Improving an antibody against PqqD, step by step

The target is coenzyme PQQ synthesis protein D (PqqD) from Cecembia lonarensis.

Target sequence: MHKSIQKETMKVKAESVYRVQEERILFTELGDEGVIYDMGKNDYFSLNETYCSIFLKIRKGLGMAGIVQELVEEYAVDQATCEKEVRDVIQELMKRGFIHEVVA

Starting antibody Fv, numbered sequentially along each chain: VH: QVQLVESGGGVAQPGRSLRLSCAASGFVFVFYRMHWVRQAPGKGLEWVAGIKLKGTTKYYTDSVKGRFTISRDNSRSTLYLDINSLRAEDTAVYYCARAYYPDFISFLELWGLGTLVTVSS VL: DIQVTQSPSSLSAFVGDRVTITCRASQGIGNKLNWYQQKPGRAPKLLISSGFIRQRGVPSRFTASGSGTHFTLTISSLQPEDFATYYCQQTYRGIIWAFGGGTKVDIK

Backbone model:
Amino acid sequence: MHKSIQKETMKVKAESVYRVQEERILFTELGDEGVIYDMGKNDYFSLNETYCSIFLKIRKGLGMAGIVQELVEEYAVDQATCEKEVRDVIQELMKRGFIHEVVA
Amino acid sequence: QVQLVESGGGVAQPGRSLRLSCAASGFVFVFYRMHWVRQAPGKGLEWVAGIKLKGTTKYYTDSVKGRFTISRDNSRSTLYLDINSLRAEDTAVYYCARAYYPDFISFLELWGLGTLVTVSS
Amino acid sequence: DIQVTQSPSSLSAFVGDRVTITCRASQGIGNKLNWYQQKPGRAPKLLISSGFIRQRGVPSRFTASGSGTHFTLTISSLQPEDFATYYCQQTYRGIIWAFGGGTKVDIK
């Protein structure tokens, strides 16, 4: 694998996949927004429209590439910038313990 | 680089109209709620208006309802403030600001440099 | 609906002094208060966000504390570059934001 050279023309096949921590949180949709109840901390986390959209895509089983593709199609936005934004959201959700990475 | 650049300020007479623009770059504009905050000379910050991602849900401070319209063009990554029926008390520097992503936290993390609106006869 | 008020409206202090600015909310807001710094002729800058989280590049001499209705921003050792006006802003609920009246800090 030729990291810096290879990444210019190919998609890394071992794309990250995530899963919702179903045993620790309860999620409720409120229109295009959502609320997570963290049972472990007895606390609530509000998901704005963007967080909710990404969370729902994770919940239905999309990996990083799929999430970015759907958002790019839905909003007609730059793919590289969208990928950075999605990565930031996923990192925050993992940091809070709402999702975890699954090794493919 | 991530930035917000306001334009459209200037001198206007009372009763006239003015459009402020805010060009966003370096981030996915449609993913963020956006706001206008103004500051009259020598005075504090006053939140003026806010808008959700799709541009259909809008909020205003009471003193500008019916005269101001916030809007956004997501295809151009641009936020607008249409100021109608200008009054002397609308004289201020107008800042464009980006709200932090998660909804349970409401703070303005990215600000433009501002554009001055002066209302005088 | 929730008002926030700041005190004092202005203060003067020497370099090296400990400075405390107070913000009070009309109702309990947990720890959902933000602090901004604005230097003359410049846009406001977020210093400390909800949960007393210092933003990147903000010196450690800036700290915030409080809960419920009483909040403070402290500058442990005032520096010449801290000459500015400081604003609190509530974030507990709603889409409508309320800023405090500001505290102007002058350095002698």
């Amino acid at each position: 694998m030729h990291k810096s050279i290879q990444k210019e023309t190919m998609k890394v096949k071992a794309e990250s996949v995530y899963r919702v921590q179903e045993e620790r949180i309860l999620f409720t949709e409120l229109g295009d927004e959502g609320v997570i109840y963290d049972m472990g901390k007895n606390d609530y986390f509000s998901l704005n429209e963007t967080y909710c959209s990404i969370f729902l895509k994770i919940r239905k089983g999309l990996g990083m590439a799929g999430i970015v593709q759907e958002l790019v199609e839905e909003y007609a936005v730059d793919q590289a910038t969208c990928e950075k934004e999605v990565r930031d959201v996923i990192q925050e959700l993992m940091k809070r313990g709402f999702i975890h990475e699954v090794v493919a | 680089q991530v930035q917000l650049v306001e334009s459209g300020g200037g001198v206007a007479q009372p009763g006239r109209s003015l459009r402020l623009s805010c060009a966003a770059s370096g981030f996915v504009f449609v993913f963020y709620r956006m706001h206008w905050v103004r500051q009259a000379p020598g005075k504090g910050l006053e939140w003026v208006a806010g808008i959700k991602l799709k541009g259909t849900t809008k909020y205003y401070t009471d003193s500008v309802k019916g005269r101001f319209t916030i809007s956004r063009d997501n295809s151009r990554s641009t936020l607008y403030l249409d100021i109608n029926s200008l009054r002397a008390e609308d004289t201020a520097v107008y800042y464009c600001a980006r709200a932090y992503y998660p909804d349970f936290i409401s703070f303005l993390e990215l600000w433009g440099l501002g554009t001055l609106v002066t209302v005088s006869s | 609906d929730i008002q926030v008020t700041q005190s004092p409206s202005s203060l003067s202090a020497f370099v090296g002094d400990r400075v405390t600015i107070t913000c009070r909310a009309s109702q309990g807001i947990g720890n959902k208060l933000n602090w901004y710094q604005q230097k003359p002729g410049r846009a406001p800058k977020l210093l400390i966000s909800s949960g007393f989280i210092r933003q990147r590049g903000v010196p450690s001499r800036f700290t915030a504390s409080g809960s419920g209705t009483h909040f403070t921003l402290t500058i442990s050792s005032l520096q010449p570059e801290d000459f500015a006006t400081y604003y609190c802003q509530q974030t507990y609920r709603g889409i409508i934001w309320a800023f405090g009246g500001g505290t102007k800090v002058d350095i002698k």

All structures and outcomes here are computed by a structure prediction model, and none has been tested experimentally.

The first step combines VH K52Q and D103L. VH K52 forms a salt bridge with target E33, while VH D103 only grazes target S46 and N48. The pair is predicted to be severely damaging, so the starting design remains the current lead. No reliable binding mode emerges. Losing the salt bridge may matter, but either replacement could be responsible.

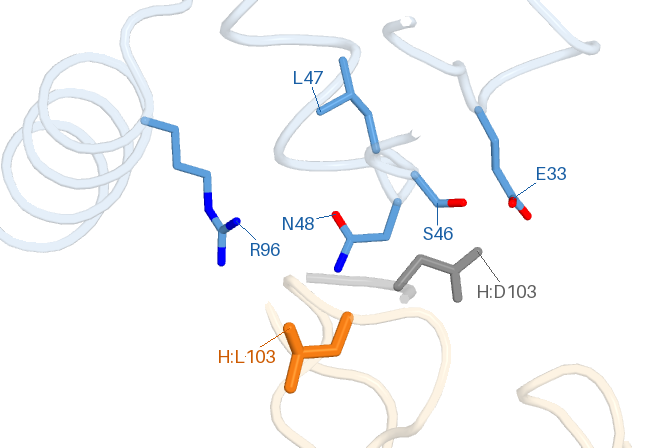
VH D103L overlaid on the earlier pose near target E33, S46 and N48, with the old side chain gray, the new one orange and target residues blue. Here and below, any dashes link polar atoms that lie close in one sampled model; the text follows the consensus of the predictions, so the two can differ.

VH F104D replaces a ring that rests against target F45, S46 and R96. This is predicted to be tolerated, though it is not kept. Aspartate retains only the contact with target S46, suggesting that the ring is dispensable in this design.

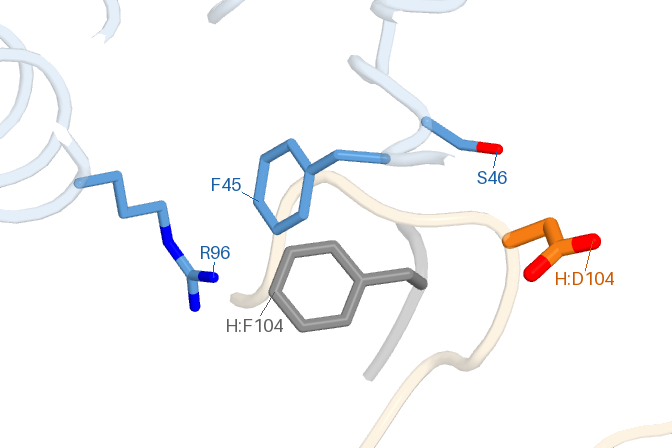
VH F104D beside target F45, S46 and R96.

Next, VH R33K alters an arginine that pairs with target E33 and E49, and VH D103Y enlarges the aspartate near target S46 and N48. The variant is a much poorer predicted binder and is discarded. It has no dependable pose to show whether lysine's shorter reach or tyrosine's bulk is at fault.

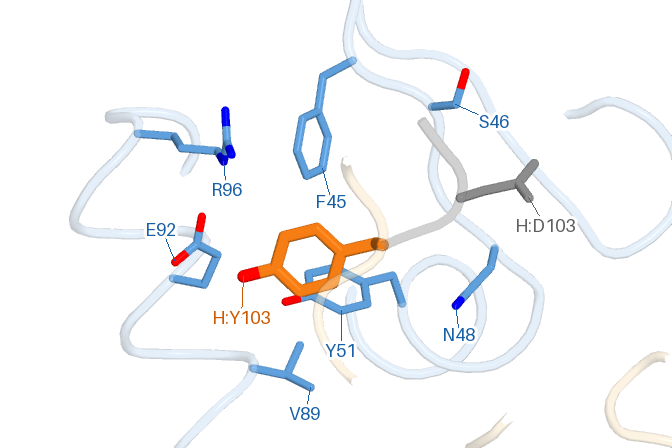
VH D103Y overlaid on the earlier pose near target F45, S46, N48 and Y51.

VH Y101N shrinks a residue that touches target T50, Y51 and V89 and makes a backbone hydrogen bond with target N48. The replacement is predicted to be tolerated, and the current lead stands. Asparagine keeps the backbone bond and the target Y51 contact, and a new hydrogen bond to target N48 may offset the lost packing.

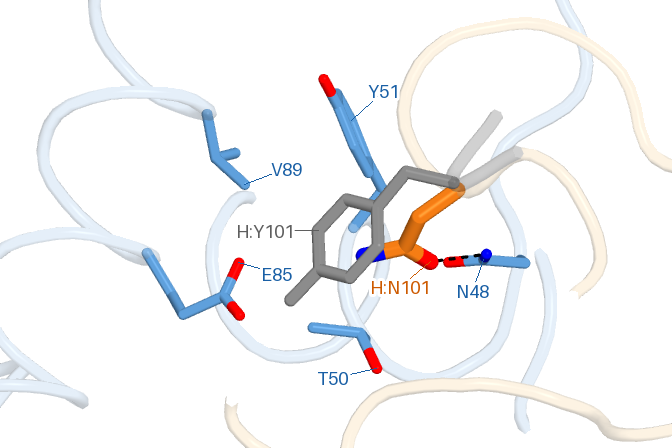
VH Y101N among target N48, T50, Y51 and V89.

VH F31N and F104Y change two phenylalanines. VH F31 nestles among target T50, L71, Y75, C82 and E85, and VH F104 lies against target F45, S46 and R96. A far poorer predicted binder results, with no credible pose, and it is dropped. A small polar group probably suits the largely nonpolar pocket around VH F31 badly, although that replacement is not isolated.

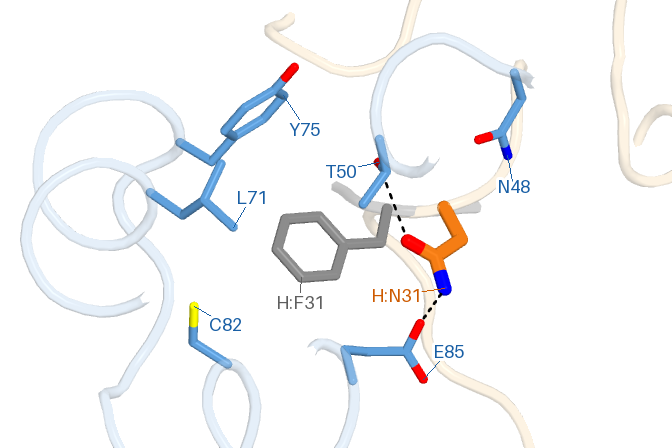
VH F31N with target T50, L71, Y75 and C82.

VH Y101N now returns alongside VH L53N. The tyrosine touches target T50, Y51 and V89, and the leucine leans on target E49 and T50. Together the replacements are predicted to be advantageous, and both enter the current lead. VH N53 hydrogen bonds with target E49 and T50, while VH N101 contacts target N48 and makes a backbone bond with target Y51. Since VH Y101N alone is neutral, the gain likely comes from VH L53N or the combination, perhaps by removing a bulky hydrophobic group from a polar spot.

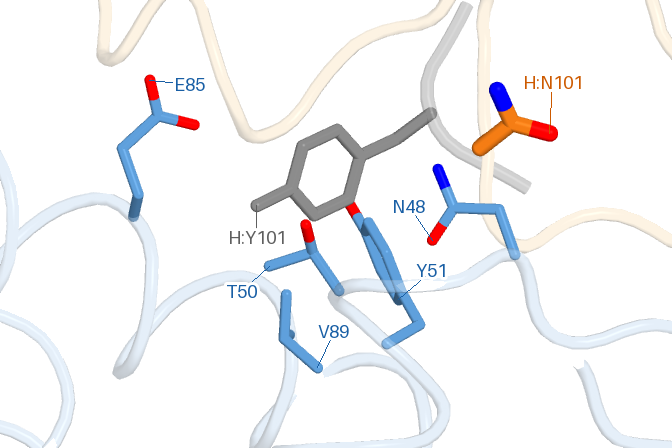
VH Y101N near target N48, T50 and Y51.

VH P102L exchanges a CDR-H3 proline that touches target F45 and Y51. The variant is a better predicted binder and becomes the current lead. Leucine reaches target L47, Y51 and R96, so its longer nonpolar side chain probably fills this patch more fully.

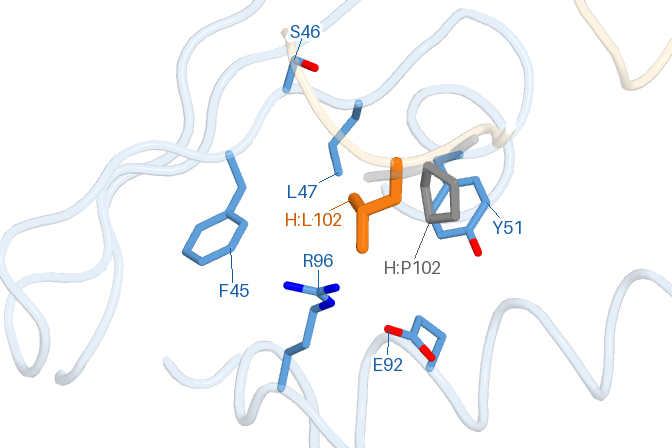
VH P102L with target F45, L47, Y51 and R96.

The next step pairs VH F31L, in the pocket lined by target L71, Y75 and C82, with VH K52R, at the salt bridge to target E33. This is predicted to be damaging and is set aside. Arginine pairs with both target E33 and E49, but leucine holds on to target T50 alone. The underfilled pocket plausibly outweighs the added charge pairing, though hydrogen bonds elsewhere are lost too.

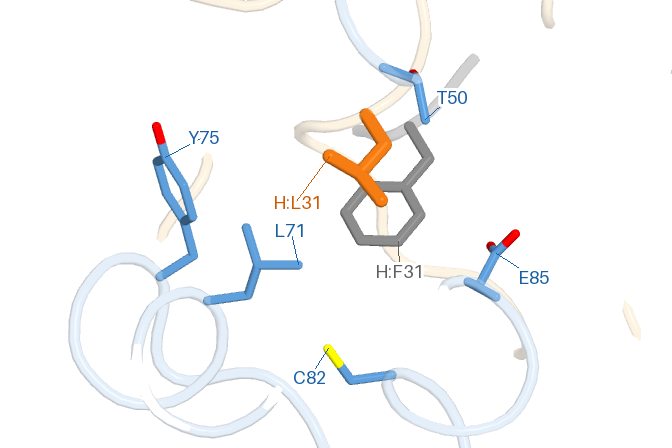
VH F31L with target T50, L71, Y75 and C82.

VH D103T changes a residue that now makes backbone hydrogen bonds with target S46. The result is a poorer predicted binder, so aspartate stays. Threonine makes the same bonds, leaving the drop unexplained by contacts. The negative charge may be useful near target R96.

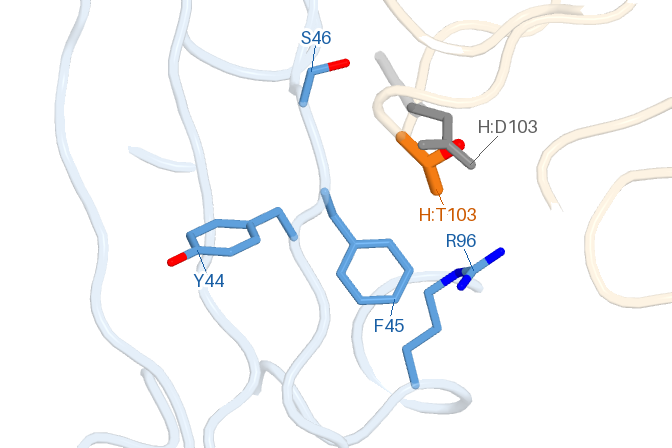
VH D103T beside target Y44, F45, S46 and R96.

VH T56N and A99E alter two residues with no lasting contact with the target. The pair is predicted to be advantageous and is carried forward. Neither new residue makes a stable contact either, but salt bridges appear between VH K52 and target D32 and between VH D103 and target R96, while some other contacts fade. The benefit seems indirect, perhaps through loop shape, and cannot be assigned to one replacement.

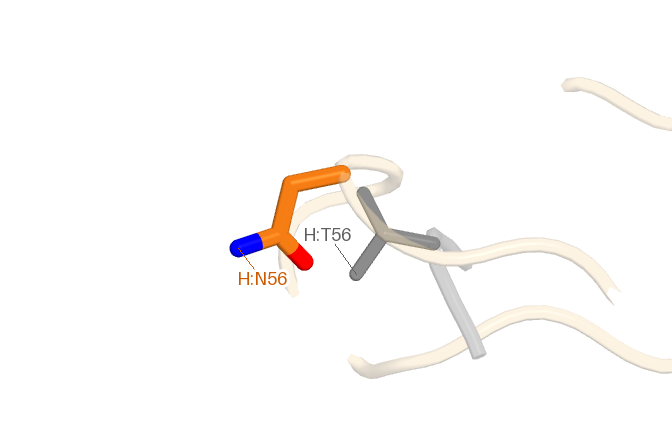
VH T56N, with no target residue near enough to draw.

In the following step, VH F27R replaces a ring that skims target T81 and E85, and VH R33K revisits the salt bridge to target E33. The combination is predicted to be damaging and is not adopted. Yet VH R27 pairs with target E85 and D88, and VH K33 keeps its bridge. The cost may lie with VH V28, which loses its backbone bond to target E85 and its contact with target C82.

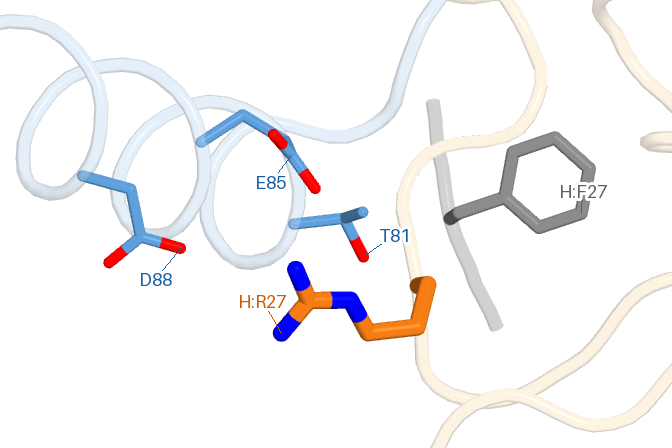
VH F27R near target T81, E85 and D88.

VH V28I and Y32S both fall in CDR-H1. The valine sits against target V77, T81, C82 and E85, and the tyrosine both presses on and hydrogen bonds to target E85. This variant is a much poorer predicted binder, and the current lead holds. Isoleucine preserves the valine's contacts, whereas serine loses touch with the target, making the missing tyrosine the likelier cause.

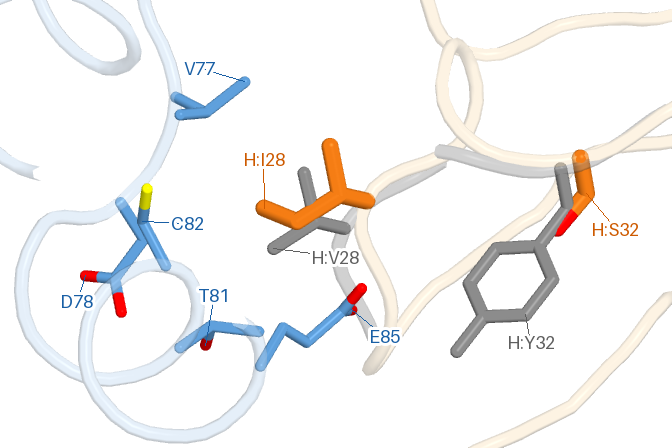
VH V28I and Y32S with target V77, T81, C82 and E85.

In CDR-H2, VH N53S changes the residue bonded to target E49 and T50, and VH K54M changes one resting on target Y75. The pair is predicted to be tolerated but is not retained. Serine keeps the bonds to target E49 only, and methionine still meets target Y75. The lysine's carbon chain may therefore matter more than its charge.

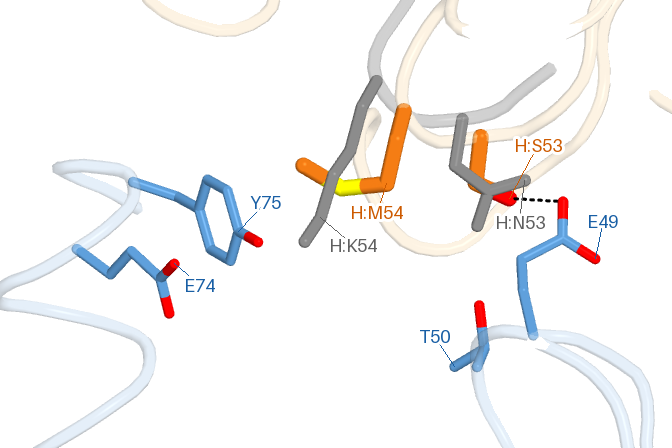
VH N53S and K54M near target E49, T50 and Y75.

VH Y32W enlarges the ring bonded to target E85, while VH L102V shortens the side chain on target F45 and Y51. Neither a better nor a poorer predicted binder results, leaving the current lead unchanged. Both new residues keep those contacts, presumably because tryptophan also offers a ring with a hydrogen bond donor and valine remains hydrophobic.

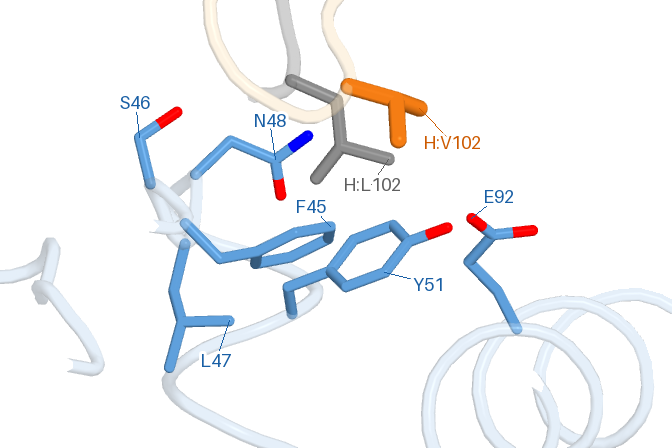
VH L102V beside target F45, L47 and Y51.

VH L102G removes the side chain that lies on target F45 and Y51 altogether. This is predicted to be highly damaging, and leucine stays. Glycine makes a backbone bond with target N48, but the packing disappears and the antibody shifts on the target. A nonpolar side chain here appears to anchor the loop, which glycine may also make more flexible.

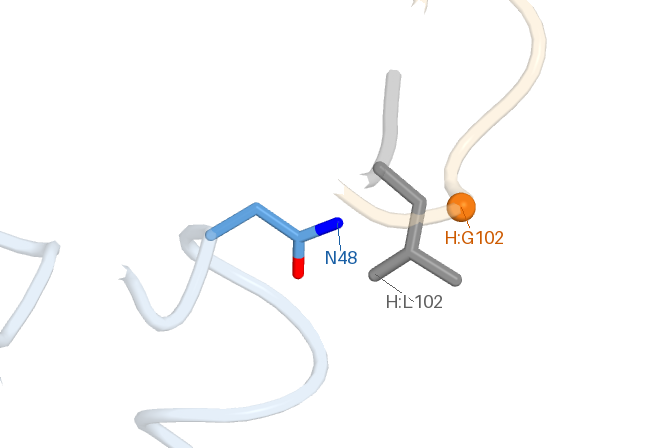
VH L102G near target N48, with the earlier binder overlaid on the new pose.

VH F31R puts a charge where phenylalanine touches target T50, L71 and E85, and VH K54N shortens the residue on target Y75. The variant is a far poorer predicted binder and is rejected. It cannot be placed reliably on the target. Burying arginine in a mostly nonpolar pocket is a plausible cause, though VH K54N may contribute.

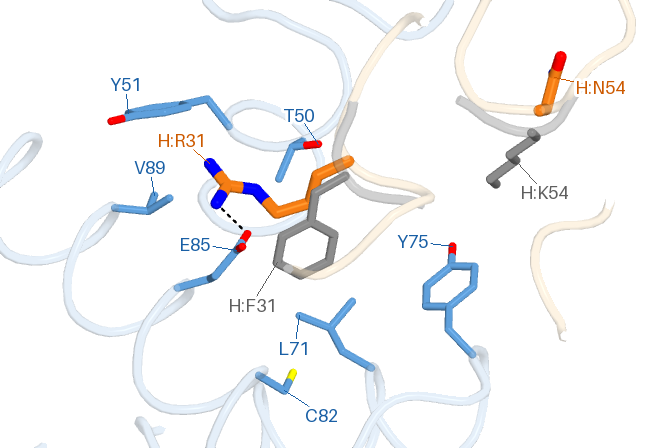
VH F31R and K54N with target T50, L71, Y75 and E85.

VH N53P replaces the asparagine bonded to target E49 and T50, together with VH L102V at the contact with target F45 and Y51. The pair is predicted to be tolerated, without displacing the current lead. Proline rests on target E49 and valine on target Y51. The hydrogen bonds at VH position 53 thus seem dispensable, which fits the idea that shedding leucine's bulk is what helps there.

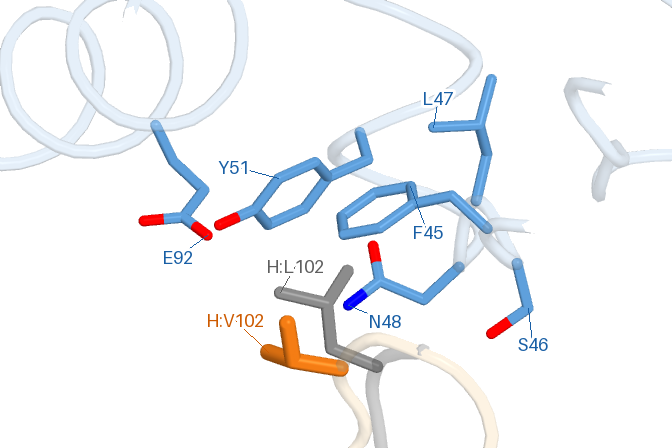
VH L102V near target F45, N48 and Y51.

The best design overall carries VH L53N, T56N, A99E, Y101N and P102L, with VL unchanged, and is a far better predicted binder than the start.

Final sequence: VH: QVQLVESGGGVAQPGRSLRLSCAASGFVFVFYRMHWVRQAPGKGLEWVAGIKNKGNTKYYTDSVKGRFTISRDNSRSTLYLDINSLRAEDTAVYYCAREYNLDFISFLELWGLGTLVTVSS VL: DIQVTQSPSSLSAFVGDRVTITCRASQGIGNKLNWYQQKPGRAPKLLISSGFIRQRGVPSRFTASGSGTHFTLTISSLQPEDFATYYCQQTYRGIIWAFGGGTKVDIK

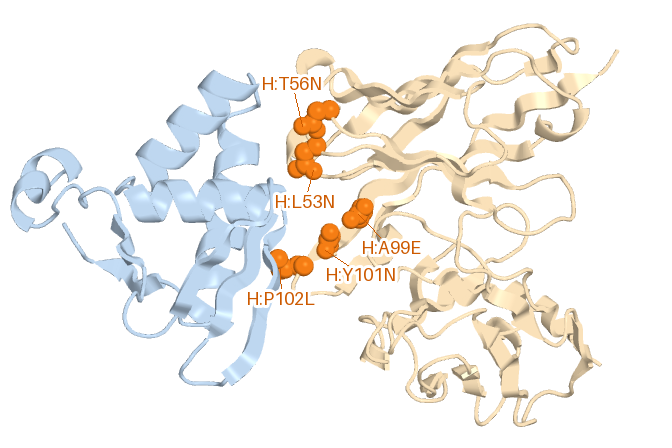
The final complex, with the target pale blue, the binder pale orange and side chains that differ from the start as orange spheres.

Against PqqD, the predictions favor an interface carried by the VH loops. The clearest preference is a hydrophobic side chain at VH position 102, leucine or possibly valine, against target F45 and Y51. Paired replacements also point to phenylalanine at VH position 31, by target T50 and L71, and an aromatic hydrogen bond donor at VH position 32, which joins VH V28 in holding target E85. The favored design keeps VH R33 and K52 facing target E33 and D32, and VH D103 by target S46 and R96. Compact residues suit VH position 53, while VH positions 101 and 104 can do without their rings.

The predictions argue against glycine at VH position 102, giving up the aspartate at VH position 103, and removing the rings at VH positions 31 and 32. They also give no reward for extra salt bridges that come at the expense of existing packing and hydrogen bonds.